Target: phage tail protein from Brevundimonas (the sequence may be one domain of it): MSFWKPDSLKEALTKALDPAHHIADNPDRLQIEVIEGSVHALATPGLGFRYQYEIAVGVLDYTGTLDEIMIPLLIWLQRWEKSQLLDHSKAARGVKFERQLLDAEAANIMFALQLTEAVSFEQREDGGFNAVHRKDPPMADTGRASLLHRIYANDELVAECGVHPVTG
Starting binder, a 64-residue minibinder: SAMEIFRALRKISEKNGISMREVFRAFVKALRELRAAGVDVREVEVPFFSEKTGKRYTFRLRRR

Structure prediction before any mutation:
């Protein structure tokens, strides 16, 4: 089973953090893995289904601030988990994190995230169906996106590291 | 939960003098291999070799 969002998130966080925190040369400083998930049928079974799953994200031997991680994370969530952010009951869950101090300069920062991934059925030429993991449209599709809880600016993200994360 | 797993890995790291980078990497590898084999993952055995200590370890992590 292969979800695309964990790899997409790793790429986005690597690009955001690598200039200051050397993730590309030390890739084990950023660990992301799916821990557990569930499957939810849609009301119309022939249209597909949705995964909901938890990922563990570790930013290890980290010497920066929490904001340096959270800003690109929330930009990524706004782009790829927008419906979850707009749902008040889901937004109240937030991003759980824990910090383990290693010494005066370094800590391990660990996050738990809930992600979703929709799967649709697309008809094949032979009459069967392909299960296609759906990617959401770009954030401009609905016109508005918020940081955490509906922070809006001019139909674009409020907090940017430049225009957008380079890879994101 | 992911936080319970982090706390378990942290305990392993501290008890054995092994970095979280090594322990977490080994856990991710073990979990991916079990899932590729189609094994029901209620408990994860995490085998790895630490070049720093020169020893082979096997840890068991329960999922609830």
Every structure and every effect below is computed from modelled interfaces; none has been measured by experiment.

### Mutant 1: positions 6, 10 and 25

Q: The template is the starting binder. Three changes are made together: p.Phe6Tyr and p.Arg10Ile in helix 1, and p.Arg25Gln in helix 2. What happens to predicted affinity?

A: It falls sharply, and the template stays as it is. Before the changes, the binder's Phe6 rests on the target's Met110, Arg10 lies along Gln100, and Arg25 forms a salt bridge with Asp28. Afterwards the model finds no reliable placement for the binder, so there are no new contacts to compare. Gln25 cannot keep the salt bridge because it carries no charge, but with three changes at once the blame can't be assigned to any one of them.

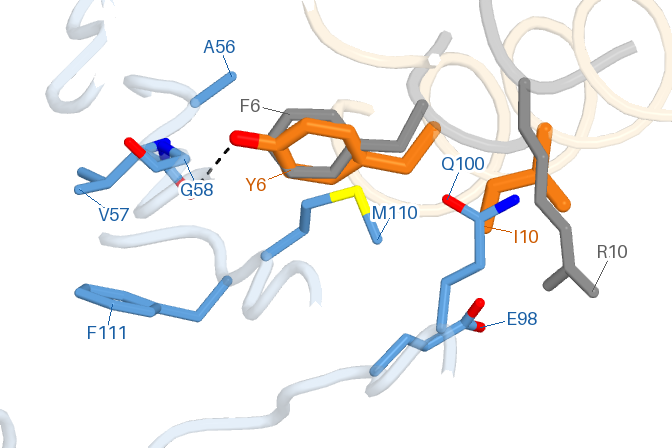
Close-up of p.Phe6Tyr and p.Arg10Ile, old side chains gray, new ones orange, and target residues including Glu98, Gln100, Met110 and Phe111 blue. Only one of the repeated predictions is pictured each time, with dashes for its possible hydrogen bonds; the text follows the consensus of the predictions, so the two can differ.

### Mutant 2: position 2

Q: Still on the starting binder, p.Ala2Tyr puts a large aromatic side chain near the beginning of helix 1. Does the binder gain from it?

A: No, predicted affinity drops steeply and the change is dropped. Ala2 sits against the target's Glu54, Ala56 and Ala112, and its backbone hydrogen-bonds to Glu54. With Tyr2 the predicted complex loses its definition. The likely reason is size: a bulky ring has to fit where a methyl group sat close to the target.

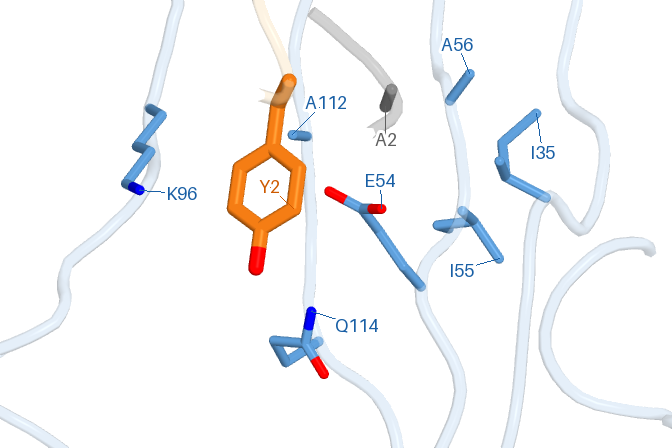
Close-up of p.Ala2Tyr, the variant laid onto the earlier design's pose, with target residues including Glu54, Ala56, Lys96 and Ala112.

### Mutant 3: position 2

Q: p.Ala2His tries a smaller, more polar ring at the same place, on the same template. Is that easier to accommodate?

A: Apparently not: predicted affinity again falls a long way, and Ala2 is kept. The old contacts are those just described, with Glu54, Ala56 and Ala112, and once more the modelling can't place the binder with confidence. Histidine is smaller than tyrosine but still much larger than alanine, so size remains a reasonable inference.

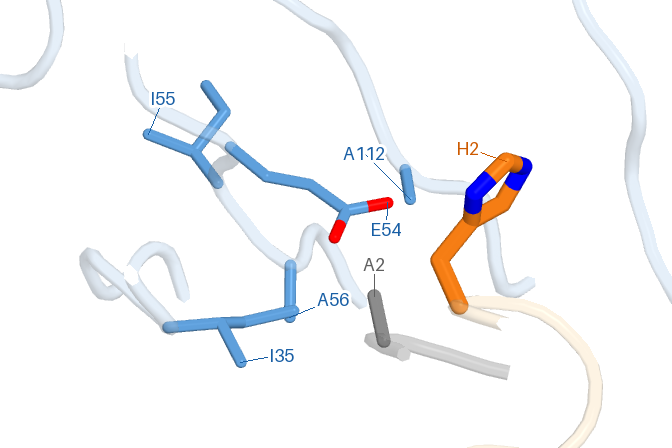
Close-up of p.Ala2His, with the target's Ile35, Glu54, Ile55, Ala56 and Ala112.

### Mutant 4: position 24

Q: In helix 2, p.Phe24Leu swaps an aromatic side chain for a smaller greasy one. The template is still the starting binder. Is greasiness enough?

A: It seems not, since predicted affinity falls sharply and Phe24 stays. In the template, Phe24 lies against the target's Gln31 and Leu60. With Leu24 no trustworthy arrangement emerges. Leucine is hydrophobic too, so what is lost is probably the breadth of the aromatic ring.

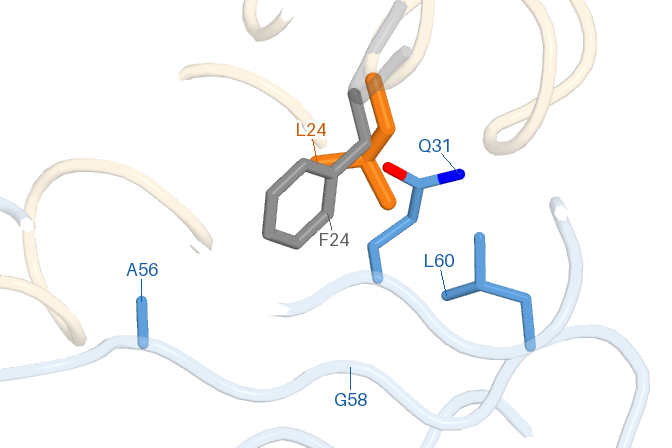
Close-up of p.Phe24Leu, with the target's Gln31, Ala56, Gly58 and Leu60.

### Mutant 5: position 10

Q: p.Arg10Ile, seen earlier in company, is now made alone on the starting binder. What does it do by itself?

A: Predicted affinity rises, and p.Arg10Ile is carried into the template. Arg10 touches the target's Gln100, and Ile10 touches it too. The binder settles slightly differently: its Leu31 now meets Glu33, while Arg63 gives up a hydrogen bond to the backbone of Ile35. One plausible reason is that isoleucine makes its contact without burying a charge that had no acidic partner here. The result also suggests that this change was not, by itself, what undid the first mutant.

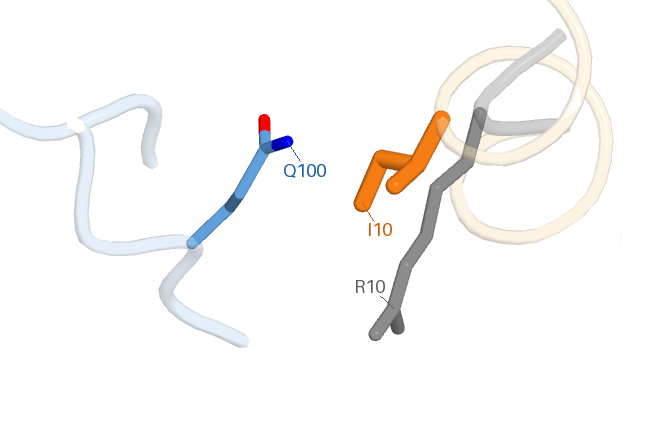
Close-up of p.Arg10Ile, the old binder laid onto the new pose, with the target's Gln100.

### Mutant 6: position 56

Q: With Ile10 in the template, p.Arg56Tyr alters a residue in the binder's second strand. Does it matter?

A: Predicted affinity falls, though not drastically, and Arg56 is retained. Neither Arg56 nor Tyr56 makes a steady contact with the target. The pose moves, and the binder's Arg7 gains a contact with Glu98, which ought to help if anything. The contacts therefore leave the decline unexplained.

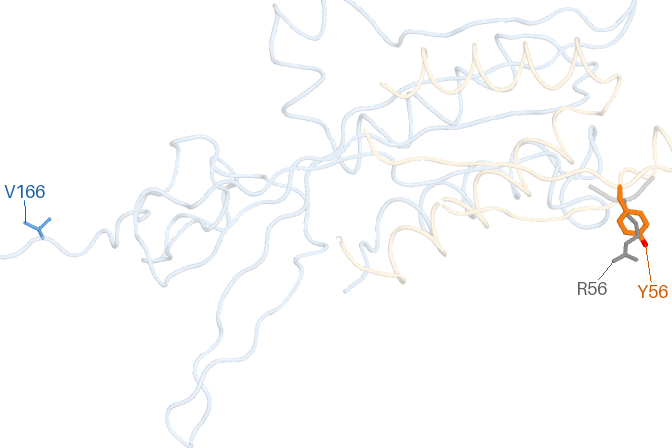
Close-up of p.Arg56Tyr, with the target's Val166.

### Mutant 7: positions 3, 18 and 25

Q: On the same template, three changes arrive together: p.Met3His in helix 1, p.Ile18Val in the loop between the helices, and p.Arg25Val in helix 2. Which way does the prediction move?

A: Up: predicted affinity rises, and all three changes join the template. Met3 lay across the target's Phe97, Glu98, Met110, Phe111 and Ala112. His3 instead touches Lys96, Phe97 and Glu98 and hydrogen-bonds to Glu98. Position 18 has no steady contact before or after. Arg25 gives up its salt bridge with Asp28, and Val25 rests on Asp28 and Gln31.

The pose shifts as well. Phe6 reaches Ala56 and Phe111 but leaves Asn108, Phe24 reaches Gly58, and Arg21 loses its links to Asn26 and Asp28. The polar contact with Glu98 may contribute, but the gain belongs to the set.

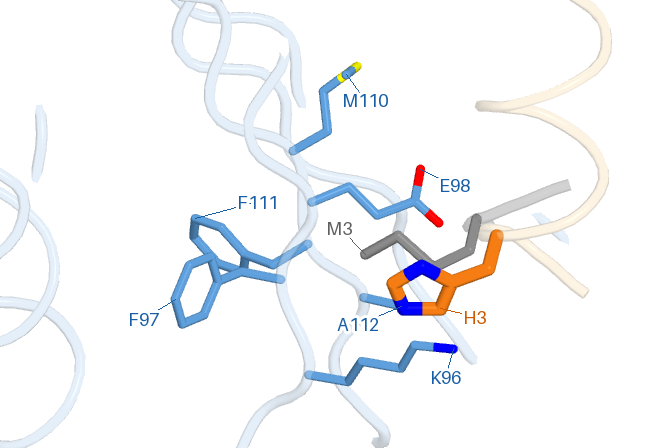
Close-up of p.Met3His, with target residues including Lys96, Phe97, Glu98 and Met110.

### Mutant 8: position 6

Q: p.Phe6Trp places a larger aromatic side chain in helix 1 of the updated template. Is a bigger ring better?

A: The prediction says no: affinity falls sharply, and Phe6 remains. Phe6 touches the target's Ala56, Glu98, Met110 and Phe111. With Trp6 the binder has no dependable position on the target. Since tryptophan keeps the aromatic character, its extra bulk is the likelier problem.

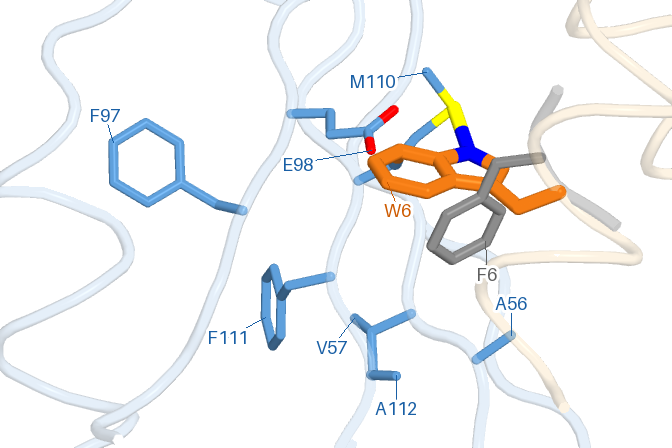
Close-up of p.Phe6Trp, with target residues including Ala56, Glu98, Met110 and Phe111.

### Mutant 9: position 6

Q: p.Phe6Val goes the other way on the same template, to a small, branched side chain. Does trimming work?

A: It does not; predicted affinity falls just as heavily, and the template is unchanged. The contacts at stake are again Ala56, Glu98, Met110 and Phe111, and again the model is unsure where the binder sits. Valine is greasy but probably too small to fill the space of a phenyl ring.

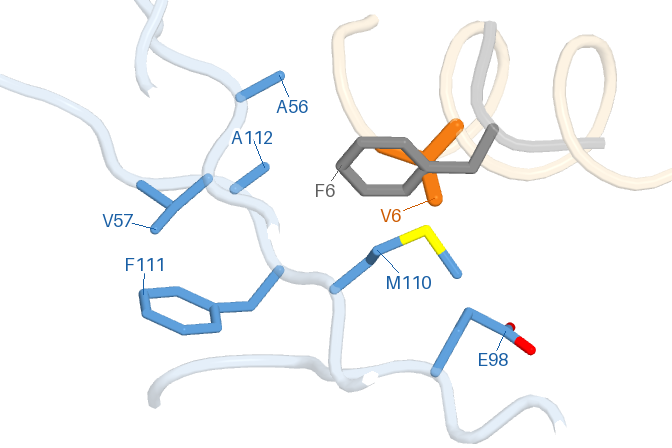
Close-up of p.Phe6Val, with target residues including Ala56, Glu98, Met110 and Phe111.

### Mutant 10: position 21

Q: p.Arg21Ser replaces a long, positively charged side chain in helix 2 with a short, neutral one. Can serine stand in?

A: Predicted affinity falls steeply, so Arg21 stays. This time the pose can still be read. Arg21 spans the target's Asp28, Arg29, Leu60 and Asp61, with a salt bridge to Asp61; Ser21 keeps only a hydrogen bond to Asp61. Nearby, Met20 gains Met110 while His3 loses its packing against Glu98. The loss of charge and reach beside acidic residues probably costs more than the hydrogen bond returns.

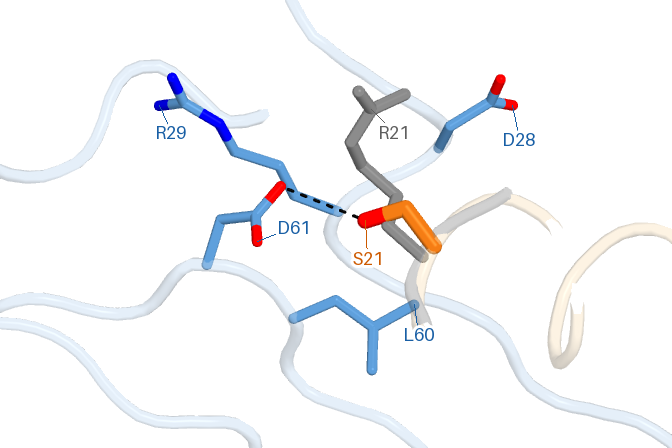
Close-up of p.Arg21Ser, with the target's Asp28, Arg29, Leu60 and Asp61.

### Mutant 11: position 34

Q: p.Leu34Lys puts a positive charge in helix 2 in place of a greasy side chain. What follows?

A: Predicted affinity rises, and Lys34 enters the template. Neither Leu34 nor Lys34 has a steady contact with the target, and the one recorded difference is a loss, His3 no longer packing against Glu98. Nothing at the interface accounts for the gain.

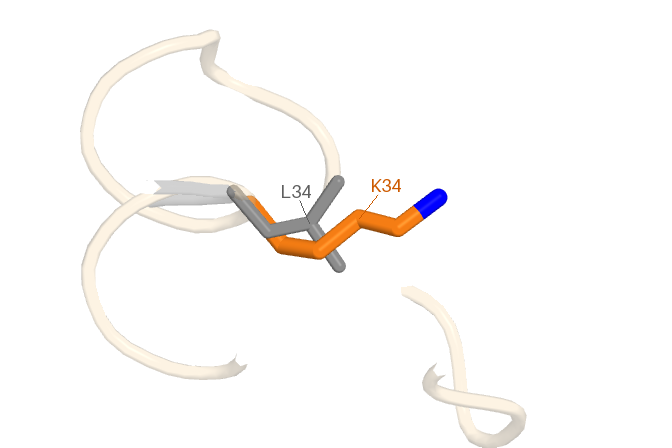
Close-up of p.Leu34Lys, with no target residue close enough to be drawn.

### Mutant 12: position 35

Q: p.Arg35Lys, on the template that now holds Lys34, exchanges one positive side chain in helix 2 for another. Is the exchange neutral?

A: Very nearly: predicted affinity is about level, and the template keeps Arg35. Arg35 has a salt bridge with the target's Glu33 and side-chain hydrogen bonds to the backbone of Val34 and Ile35. Lys35 retains the salt bridge and the bond at Val34 but not the one at Ile35, while Leu31 picks up Glu33 and Ile35. Keeping the positive charge beside Glu33 is probably what matters most.

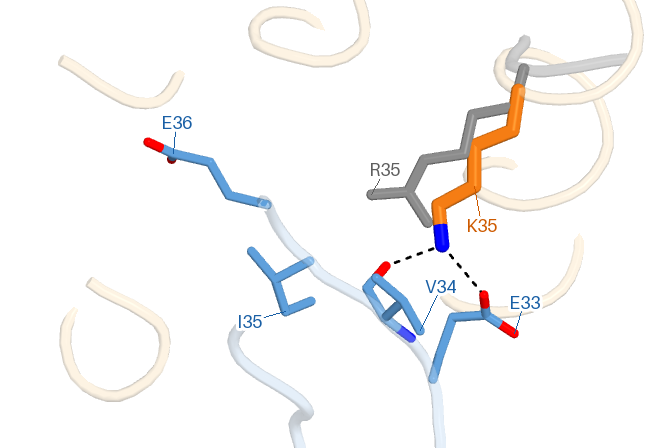
Close-up of p.Arg35Lys, with the target's Glu33, Val34, Ile35 and Glu36.

### Mutant 13: position 56

Q: p.Arg56Tyr returns, now on a template that has changed since its first appearance. Is the verdict the same?

A: Not quite. Predicted affinity barely moves this time, and Arg56 is kept. Neither side chain steadily touches the target, which fits a small effect. The earlier, clearer fall may have depended on the template of that moment.

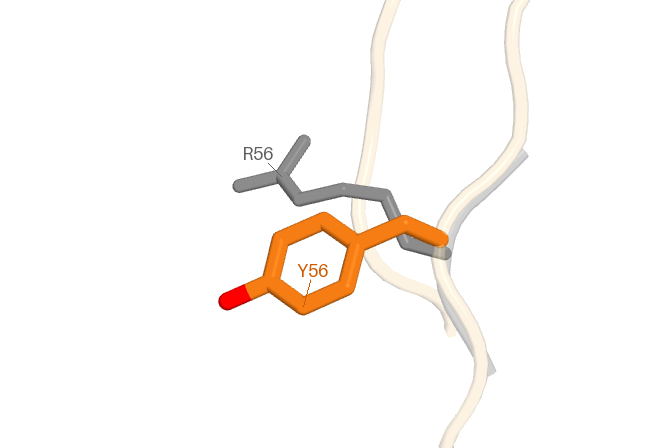
Close-up of p.Arg56Tyr on the later template, with no target residue close enough to be drawn.

### Mutant 14: position 2

Q: p.Ala2Lys brings a long, positive side chain close to the target's acidic Glu54. Does charge rescue this position?

A: No; predicted affinity plunges, and Ala2 survives again. The template's Ala2 has a backbone hydrogen bond to Glu54, and with Lys2 no convincing complex is predicted. A favorable charge nearby evidently doesn't make up for the added size, if size is indeed the obstacle.

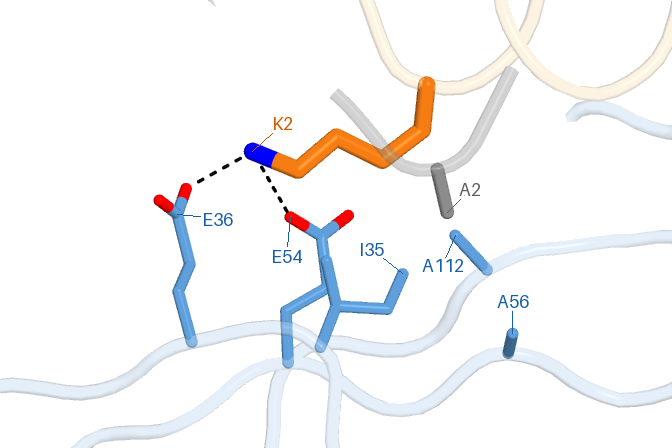
Close-up of p.Ala2Lys, with the target's Ile35, Glu36, Glu54, Ala56 and Ala112.

### Mutant 15: positions 2, 6 and 24

Q: p.Ala2Leu and p.Phe6Pro in helix 1 are combined with p.Phe24Leu in helix 2. What should one expect?

A: Predicted affinity falls sharply, and none of the changes is kept. The template has Ala2 bonded through its backbone to Glu54, Phe6 on Ala56, Glu98, Met110 and Phe111, and Phe24 on Gln31, Gly58, Leu60 and Met110. The variant's placement is too uncertain to read. Proline tends to disrupt helices, and p.Phe24Leu already failed alone on an earlier template, but the shares can't be separated here.

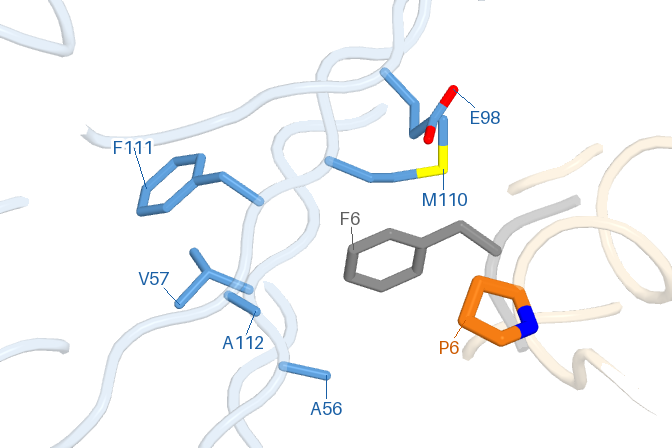
Close-up of p.Phe6Pro, the variant laid onto the earlier design's pose, with target residues including Ala56, Glu98, Met110 and Phe111.

### Mutant 16: position 41

Q: p.Val41Thr makes a loop residue of the binder more polar at nearly the same size. Is there any effect?

A: Yes, predicted affinity rises, and Thr41 becomes part of the template. Val41 has no steady contact with the target, and Thr41 only grazes Ile35. So faint a touch hardly explains the gain, whose cause stays open.

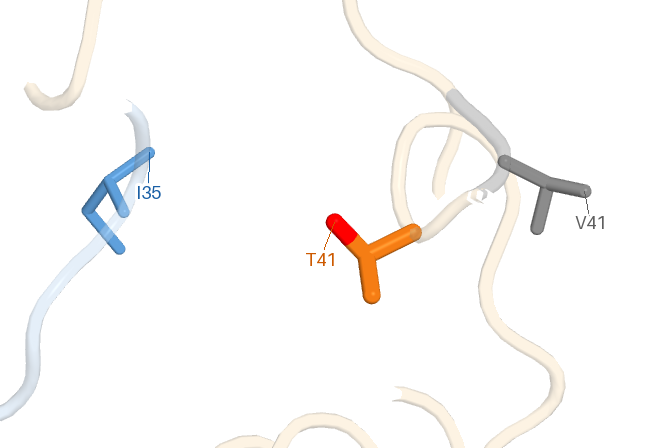
Close-up of p.Val41Thr, with the target's Ile35.

### Mutant 17: position 31

Q: p.Leu31Glu introduces a negative charge in helix 2, on the template with Thr41. How does the target respond?

A: Predicted affinity falls sharply, and Leu31 is retained. Leu31 lightly brushes the target's Glu33, Val34 and Ile35; Glu31 meets only Glu33. Arg42 gains a salt bridge with Glu36, but Glu14 loses its hydrogen bond to Gln100 and Arg35 its bond to the backbone of Ile35. Repulsion between like charges at Glu33 is a likely part of the cause.

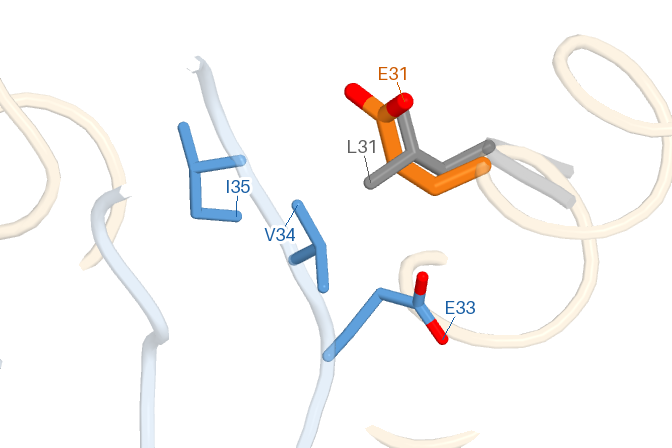
Close-up of p.Leu31Glu, with the target's Glu33, Val34 and Ile35.

### The best design

The last template, with Thr41, is the overall best, and its predicted affinity is far above that of the starting binder. It carries p.Met3His, p.Arg10Ile, p.Ile18Val, p.Arg25Val, p.Leu34Lys and p.Val41Thr.

Final binder: SAHEIFRALIKISEKNGVSMREVFVAFVKALREKRAAGVDTREVEVPFFSEKTGKRYTFRLRRR

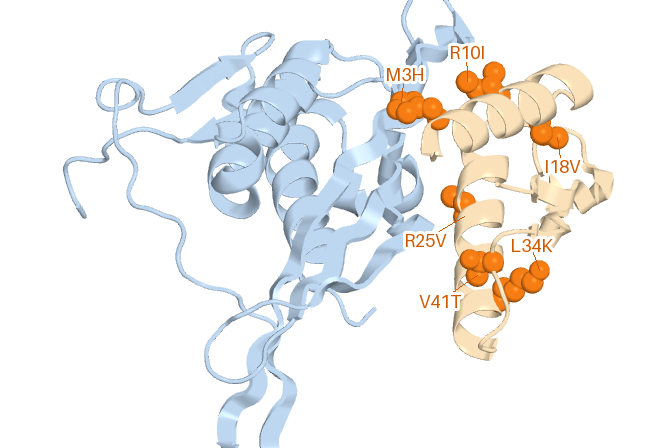
The whole final complex, target pale blue and binder pale orange, with the side chains that differ from the start as orange spheres.

### What this target wants from a binder

The predictions favor a small residue at position 2, close to the target's Glu54 and Ala56: every larger side chain tried there does badly, though leucine was tested only in company. Position 6 wants phenylalanine against Ala56, Met110 and Phe111. Tryptophan and valine each fail alone, while tyrosine and proline fail only within sets. Position 24 also favors phenylalanine, near Leu60 and Gln31, over leucine.

Charge matters along the acidic stretches. Arg21 suits Asp28 and Asp61, and serine is a poor substitute. A positive side chain at position 35 suits Glu33, whether arginine or lysine. Arg32 and Arg63 form salt bridges with Glu33 and Glu36 in the final model, but neither was varied. A negative charge at position 31 is best avoided.

Not every arginine is needed. Isoleucine is preferred at position 10, beside Gln100. Histidine at 3 and valine at 25 came in with a successful set, so their separate worth is unknown. Lys34 and Thr41 are favored for reasons the contacts don't show, and position 56 offers no clear handle on the target.